User: What does this antibody Fv look like on its target, a response regulator receiver protein?

Target: MQTIILYIGRDTEITVVMNRLLNARPEWKGICVCLDEEAVAICKAQHIDLVLLGNGIDHEAEKALKVSLLELRPGLKIIQHYGGGSGLLYGEIMTALHQV

Starting design: VH: QVQLQESGPGLVKPSQTLSLTCSFSGFSLSTSLSGVGWIRQPSGKGLEWLAHIWSRDNKSYNPSLKSRLTISKDTSKNQVSLKITSVTAADTAVYFCARANELQDSIDSWGQGTLVTVSS VL: DIQMTQSTSSLSASVGDRVTITCRASQSIYDVLNWYQQKPGKAVKLLIYWASTLQSGVPSRFSGSGSGTDYTLTISSLQQEDFATYFCQQHSTLPLTFGQGTKLEIK

Computed backbone of the complex, before any changes:
Amino acid sequence: MQTIILYIGRDTEITVVMNRLLNARPEWKGICVCLDEEAVAICKAQHIDLVLLGNGIDHEAEKALKVSLLELRPGLKIIQHYGGGSGLLYGEIMTALHQV
Amino acid sequence: QVQLQESGPGLVKPSQTLSLTCSFSGFSLSTSLSGVGWIRQPSGKGLEWLAHIWSRDNKSYNPSLKSRLTISKDTSKNQVSLKITSVTAADTAVYFCARANELQDSIDSWGQGTLVTVSS
Amino acid sequence: DIQMTQSTSSLSASVGDRVTITCRASQSIYDVLNWYQQKPGKAVKLLIYWASTLQSGVPSRFSGSGSGTDYTLTISSLQQEDFATYFCQQHSTLPLTFGQGTKLEIK
Repeated sequence: MQTIILYIGRDTEITVVMNRLLNARPEWKGICVCLDEEAVAICKAQHIDLVLLGNGIDHEAEKALKVSLLELRPGLKIIQHYGGGSGLLYGEIMTALHQV
Repeated sequence: QVQLQESGPGLVKPSQTLSLTCSFSGFSLSTSLSGVGWIRQPSGKGLEWLAHIWSRDNKSYNPSLKSRLTISKDTSKNQVSLKITSVTAADTAVYFCARANELQDSIDSWGQGTLVTVSS
Repeated sequence: DIQMTQSTSSLSASVGDRVTITCRASQSIYDVLNWYQQKPGKAVKLLIYWASTLQSGVPSRFSGSGSGTDYTLTISSLQQEDFATYFCQQHSTLPLTFGQGTKLEIK
């Protein structure tokens, strides 16, 4: 059973890289978007285990996204992705899923 | 063009704190998808990753050394510093400052390295 | 921690030879594998990232291959400037870890 991870970013080049990273491991299924409206639509349409917020999202957009996504899925885990490539990404995801 | 240069004390006595500074140019840590950090190499040995700091002040440390390591940055000076407490002879090595490239998942730019010897 | 093993610590070769250096990870690293060249007194140089992608400015005689746990760096026709130590490094999982290196020597 795959863990379904939604990445929300702003930069298409970074989003392509994130799509590769989040789908490199068979235990993960990554869905990556650059538009907040697409992120909301995906959360309405299917189950998401974890949301990653990309580095380019400003503070107001982050607040609005969290409000919208938590109204749809009250228990949804939403974390900030701080960069650092595959190595840091793995740690961020495992910590959020309560694994070490 | 990207450049990184290490500055350190050369000689440190056991039990003291080793302080290293990396000065870099050709990119900004605050506006790029990069991290700056430290890798060391004891004489005739392999490379050991120590720590990296990223543009949002998040830090990653080698767990085997984490209790002794502190990494910090000064964005206004384009500098990253590393402190290693309670040094022993095992900390004798060439210390490299290096840039990690988040888009490549690589360490794409390295300084020339600075030798630090821990000796009485 | 993911251990990276380069089983050969030293290789002797001549200019013009085809050289292959191997690297094994203790678990799958999903192609997040880099190759570096080190010469004494010089900055370490990135050659290959993501197992097979050639870094800008690196001569085309260098190539990388492999997947899962087993990776290879190939130099198709060795040049005088290629005598150096070569390291693999995984970037899949922290801590970042390196192979112990393979020193490529003349003869």

Advisor: Every structure and binding effect here is computed, not measured. H: and L: mark the binder's heavy and light chains, unprefixed residues belong to the target, and numbering runs sequentially along each chain.

The Fv sits around the target's glycine-rich stretch from Tyr82 to Leu88. H:Trp54, H:Glu102 and L:Leu94 rest against it, while H:Asn58 and H:Asp105 hydrogen-bond to it. Nearby, H:Arg56 bonds to Asn55, and H:Leu33 and H:Leu103 touch a helix at Ile14. L:Trp50 covers Arg20 and Leu21, L:Tyr30 meets Ala24 and Arg25, and L:Thr93 bonds to Arg25.

User: What does H:Ser55 to Asn do?

Advisor: It ranks worse than the starting design, which remains the reference, meaning the best so far. This CDR-H2 serine has no steady target contact, and the mutant cannot be placed reliably, so contacts do not explain the loss. A small residue may help shape the loop between H:Trp54 and H:Arg56.

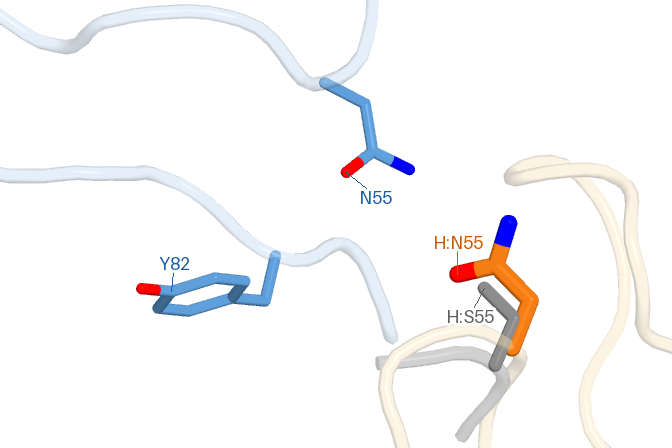
H:Ser55 to Asn is shown near Asn55 and Tyr82, with the old side chain gray, the new one orange and target residues blue. These views use one predicted model apiece and draw its polar contacts as dashes; some don't hold up in repeat predictions, and the text doesn't count them.

User: And L:Ser92 to Phe?

Advisor: That is expected to reduce affinity. The CDR-L3 serine only grazes Arg25, Ser86 and Gly87. With phenylalanine, no dependable binding arrangement emerges; a bulky nonpolar ring may fit poorly among these polar groups.

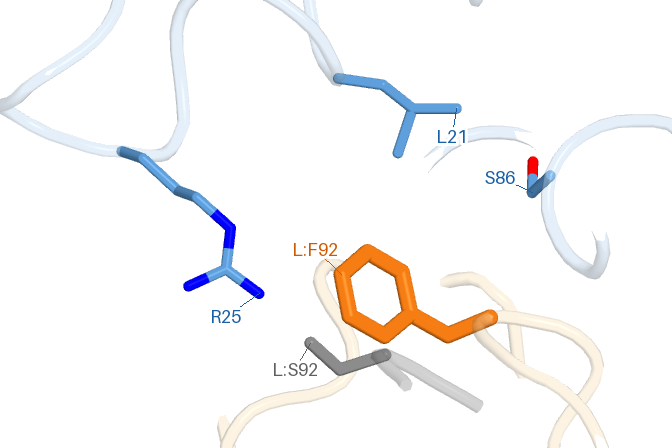
L:Ser92 to Phe is shown with Leu21, Arg25 and Ser86.

User: What about H:Asn58 to Phe together with L:Leu94 to Ala?

Advisor: The pair ranks worse. In the reference, H:Asn58 lies against Tyr82 and bonds to its backbone, while L:Leu94 covers Gly87 and Leu88. Phenylalanine's side chain cannot make that bond, and alanine offers less nonpolar surface. The mutant's placement is uncertain, and this comparison cannot separate the two effects.

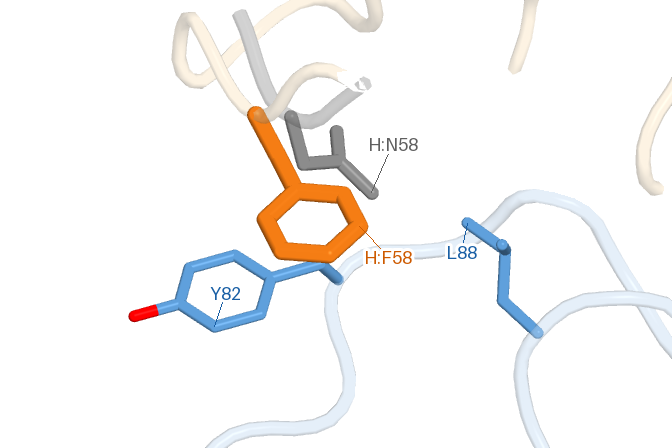
H:Asn58 to Phe appears beside Tyr82 and Leu88.

User: How does H:Arg56 to Thr fare?

Advisor: A large reduction in affinity is expected. The arginine extends from CDR-H2 to hydrogen-bond with both the side chain and backbone of Asn55, and it leans on Tyr82. The mutant gives no trustworthy structure, but threonine is probably too short to do either job.

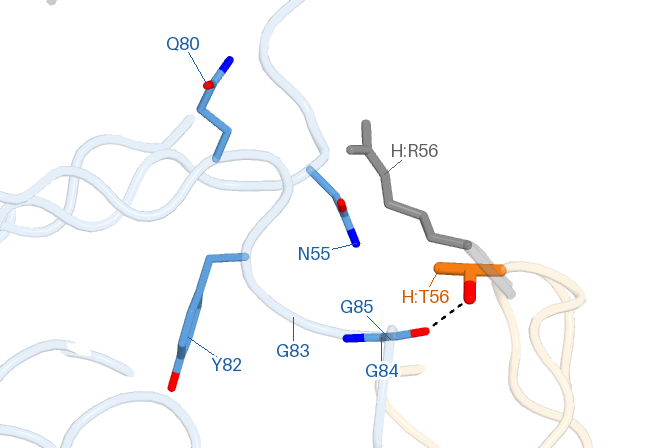
H:Arg56 to Thr is drawn with Asn55, Gln80 and Tyr82 through Gly85.

User: What happens with H:Asn58 to Tyr alone?

Advisor: It ranks about level, so the reference stays. Tyrosine keeps the contact with Tyr82 but gives up the backbone hydrogen bond, suggesting that the bond is dispensable or compensated. Tolerance of a ring here also hints that L:Leu94 to Ala hurt the earlier pair, though that substitution is not isolated.

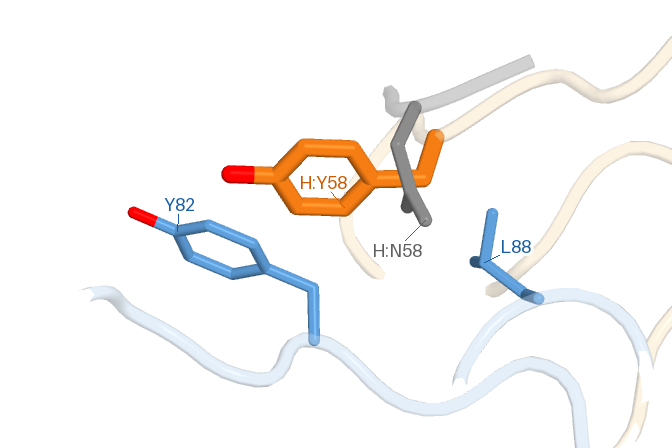
H:Asn58 to Tyr is shown beside Tyr82 and Leu88.

User: And H:Arg56 to Tyr?

Advisor: This mutant ranks worse. How it would sit is unclear, but tyrosine lacks the flexible, positively charged side chain that reaches Asn55 and lies along Tyr82. Taken with the threonine result, this suggests that bulk and a hydroxyl cannot replace arginine's several hydrogen-bond donors.

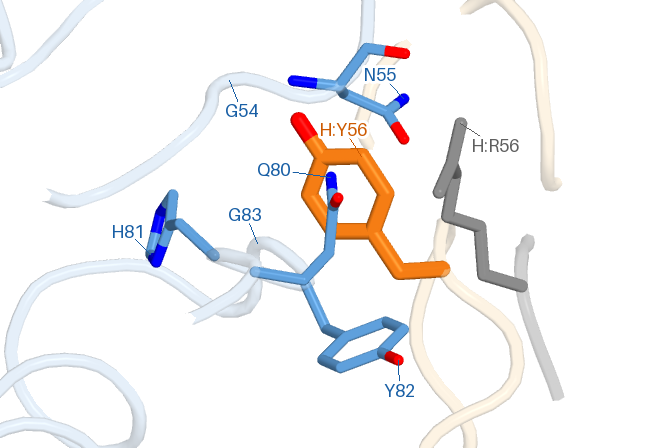
H:Arg56 to Tyr is overlaid on the reference pose, near Asn55, Gln80, His81 and Tyr82.

User: What about H:Asn58 to Ile with L:Ser92 to Glu?

Advisor: Predicted affinity is essentially unchanged, and neither is kept. Isoleucine gives up the bond to Tyr82 while nestling against Tyr82 and Leu88. Glutamate turns serine's faint contact into a salt bridge with Arg25, but L:Thr93 loses its hydrogen bond to that same arginine. The gains and losses may cancel.

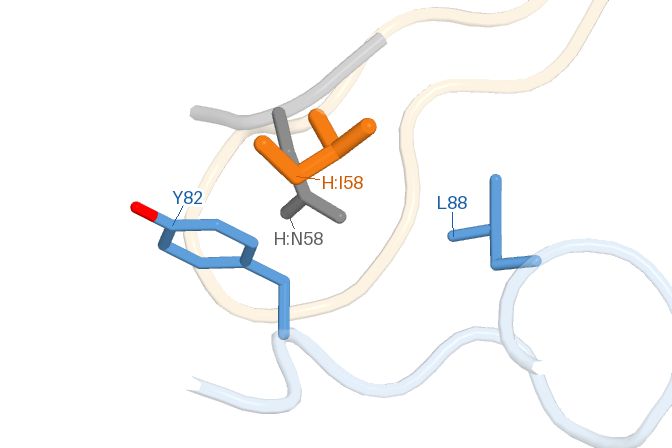
H:Asn58 to Ile appears with Tyr82 and Leu88.

User: What does H:Leu33 to Lys do?

Advisor: It is expected to enhance affinity greatly, and the mutant becomes the reference. Leucine in CDR-H1 touches only Ile14. Lysine preserves that contact and adds salt bridges to Asp11 and Glu13. The likely reason for the gain is that its hydrocarbon stem suits the isoleucine while its charged tip complements the acidic pair. Elsewhere, H:Asn58 gains a bond to the Gly83 backbone.

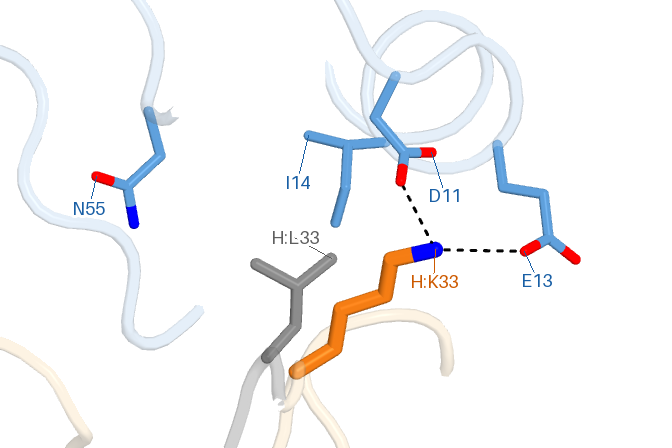
H:Leu33 to Lys is shown with Asp11, Glu13, Ile14 and Asn55.

User: How about L:His91 to Tyr with L:Thr93 to Ile?

Advisor: Together they rank better, and both join H:Lys33 in the reference. Histidine only brushes Ser86 and Gly87, whereas tyrosine lies along Gly84, Gly85 and Gly87, bonds to the Gly84 backbone, and pairs its own backbone with that of Gly87. Glycines leave the main chain exposed, which plausibly suits a flat ring with a polar tip.

L:Thr93, by now scarcely touching Arg25 and Gly87, gives way to an isoleucine against Tyr90. L:Val32 also gains contact with Ser86 and L:Ser92 bonds to Arg25, while H:Asn58 loses its Gly83 bond. Neither substitution can take sole credit.

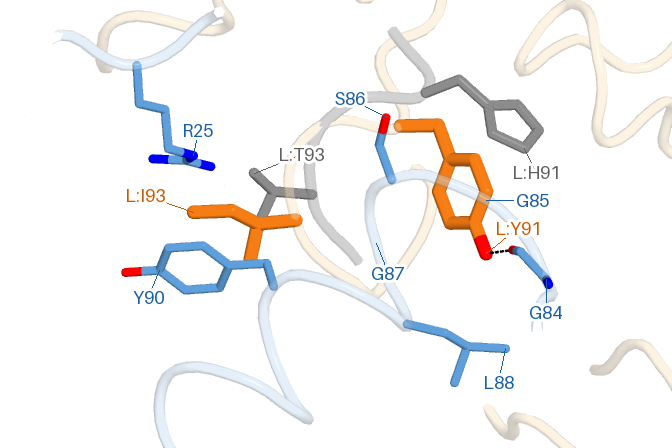
L:His91 to Tyr and L:Thr93 to Ile are drawn with Arg25, Gly84 through Leu88, and Tyr90.

User: And L:Tyr30 to Trp?

Advisor: Affinity is expected to fall. The CDR-L1 tyrosine spans Ala24, Arg25 and Pro26, and tryptophan lets go of Ala24. Contacts of H:Ser60 with Leu88 and L:Tyr91 with Gly84 also drop out, so the larger ring may shift how the Fv sits.

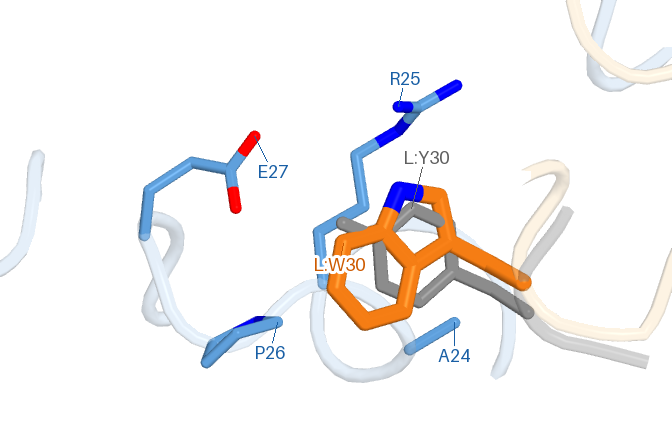
L:Tyr30 to Trp appears alongside Ala24, Arg25, Pro26 and Glu27.

User: What happens with L:Tyr91 to Phe?

Advisor: It ranks far worse. Only a hydroxyl is removed, yet the residue loses its bonds and packing along the glycines and touches Leu88 instead. H:Asp105 loses a bond to Ser86, L:Val32 parts from Ser86, and L:Tyr30 parts from Ala24. The hydroxyl seems to seat the ring in a way that supports the surrounding interface.

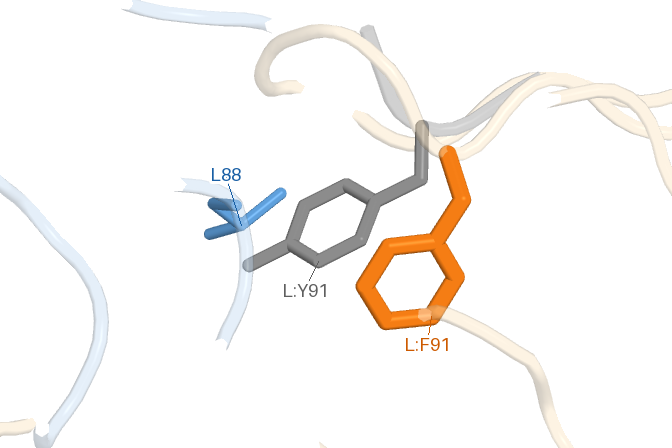
L:Tyr91 to Phe is shown near Leu88, with the reference binder laid onto the mutant's pose.

User: What about H:Leu103 to Gln with L:Tyr91 to Ser?

Advisor: This pair is expected to reduce affinity sharply. The CDR-H3 leucine rests on Glu13, Ile14 and Val17, and the tyrosine lines the glycine stretch. No reliable complex is predicted for the mutant. Glutamine brings polarity to a partly nonpolar helix face, and serine lacks tyrosine's ring and reach, so either could be responsible.

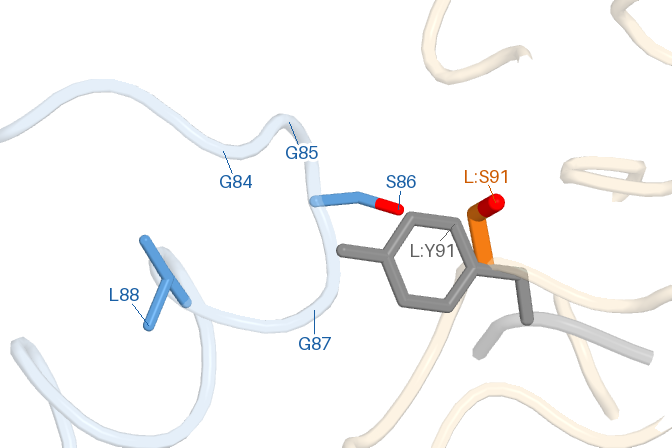
L:Tyr91 to Ser is drawn with Gly84 through Leu88.

User: How does H:Asp105 to Glu compare?

Advisor: It ranks about the same, and aspartate stays. Both acids bond to the backbone and side chain of Ser86. Glutamate adds contact with Gly85, and H:Arg56 gains a bond to the Asn55 backbone. However, H:Leu103 loses packing with Val17, L:Val32 with Ser86, and L:Tyr91 with Gly84. Either length apparently delivers the carboxylate adequately.

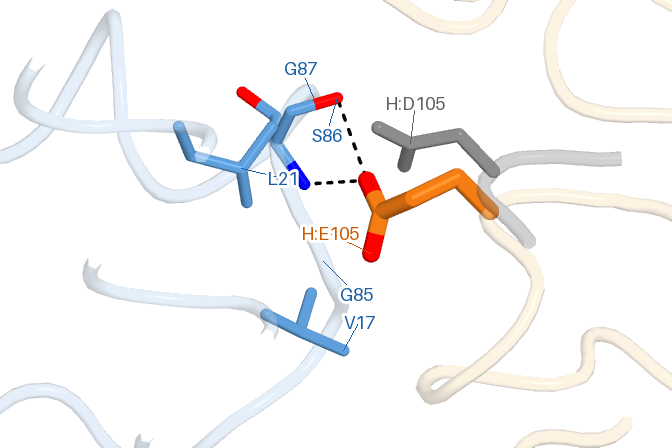
H:Asp105 to Glu is shown with Val17, Leu21, Gly85, Ser86 and Gly87.

User: And L:Val32 to Phe?

Advisor: The substitution is expected to enhance affinity and enters the reference. Valine reaches only Ser86, while phenylalanine also meets Leu21 and Ala24, probably filling nonpolar space between the helix and the glycine-rich stretch. H:Asn58 regains its Gly83 bond, and L:Tyr91 settles against Ser86. The gain comes despite lost packing of H:Asn58 with Tyr82 and H:Ser60 with Leu88, and a lost bond from H:Asp105 to the Ser86 side chain.

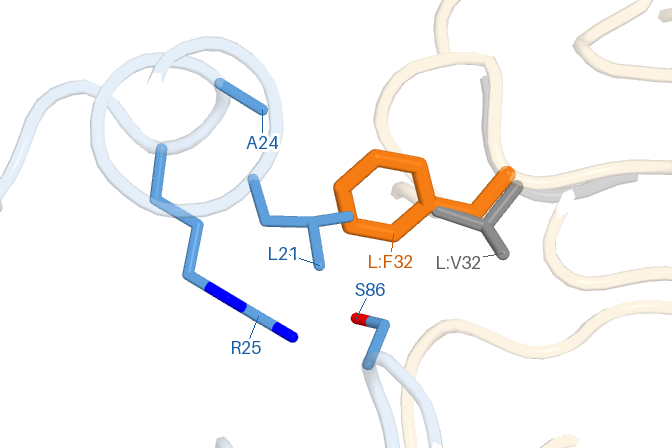
L:Val32 to Phe appears with Leu21, Ala24, Arg25 and Ser86.

User: What about H:Leu103 to Trp with L:Ser92 to Gln?

Advisor: That mutant ranks far worse. In the reference, H:Leu103 touches Glu13 and Ile14, while L:Ser92 bonds through its backbone to Arg25 and Ser86 and through its hydroxyl to Arg25. Both replacements are larger and might crowd the interface, but the mutant's binding mode is unresolved and neither can be singled out.

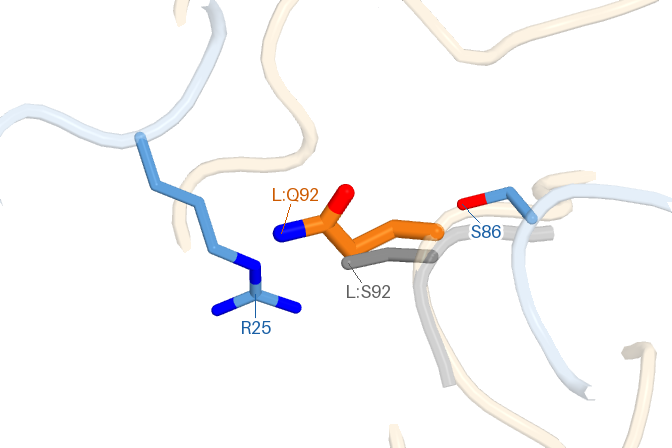
L:Ser92 to Gln is shown beside Arg25 and Ser86.

User: What does L:Ile93 to Val do?

Advisor: Expected affinity holds about steady, so isoleucine remains. Both branched, nonpolar side chains lie against Tyr90, suggesting that the extra carbon adds little.

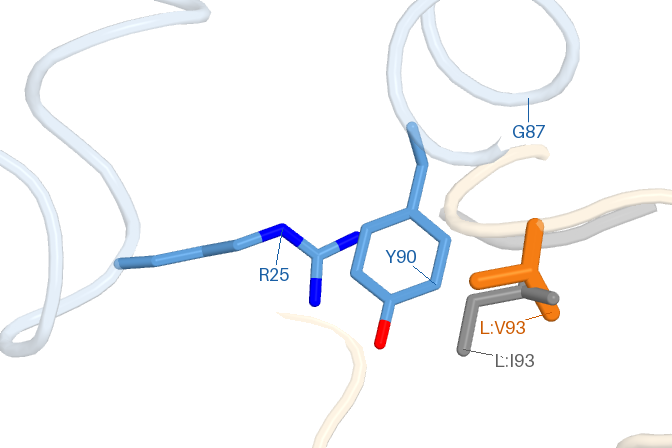
L:Ile93 to Val is drawn with Arg25, Gly87 and Tyr90.

User: Which design ranks best overall?

Advisor: The one combining H:Leu33 to Lys, L:Val32 to Phe, L:His91 to Tyr and L:Thr93 to Ile. It ranks far better than the start, and its interface is predicted with confidence.

Its sequence is: VH: QVQLQESGPGLVKPSQTLSLTCSFSGFSLSTSKSGVGWIRQPSGKGLEWLAHIWSRDNKSYNPSLKSRLTISKDTSKNQVSLKITSVTAADTAVYFCARANELQDSIDSWGQGTLVTVSS VL: DIQMTQSTSSLSASVGDRVTITCRASQSIYDFLNWYQQKPGKAVKLLIYWASTLQSGVPSRFSGSGSGTDYTLTISSLQQEDFATYFCQQYSILPLTFGQGTKLEIK

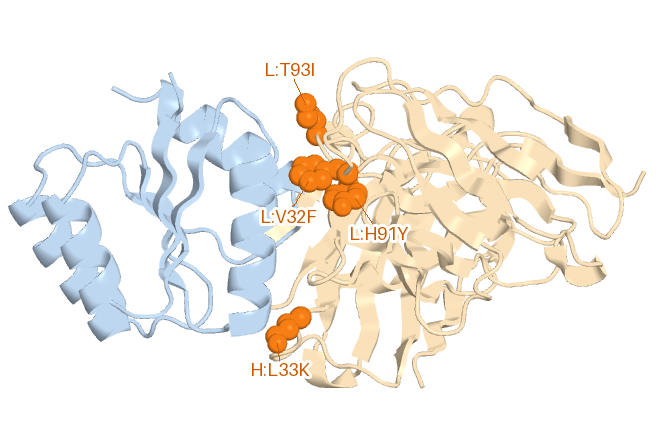
The whole complex is shown with the target pale blue, the binder pale orange and side chains that differ from the start as orange spheres.

User: So what does this target want from a binder?

Advisor: On the heavy chain, the predictions favor long, positively charged side chains: H:Lys33 facing Asp11 and Glu13, and H:Arg56 reaching Asn55 and Tyr82. On the light chain, they favor particular rings: L:Tyr91 along the glycine-rich stretch, L:Phe32 spanning Leu21, Ala24 and Ser86, and L:Tyr30 over Ala24 through Pro26. The L:Tyr91 hydroxyl appears important, although its Gly84 bond is not among the best design's contacts.

They also favor a small L:Ser92 by Arg25 and, on the evidence of paired substitutions only, keeping the nonpolar H:Leu103 and L:Leu94. There is latitude at H:Asn58, and room for either acid at H:105 and either isoleucine or valine at L:93.

The predictions argue against replacing H:Arg56 with threonine or tyrosine, putting asparagine at H:55, tryptophan at L:30 or phenylalanine at L:92, and stripping the hydroxyl from L:Tyr91.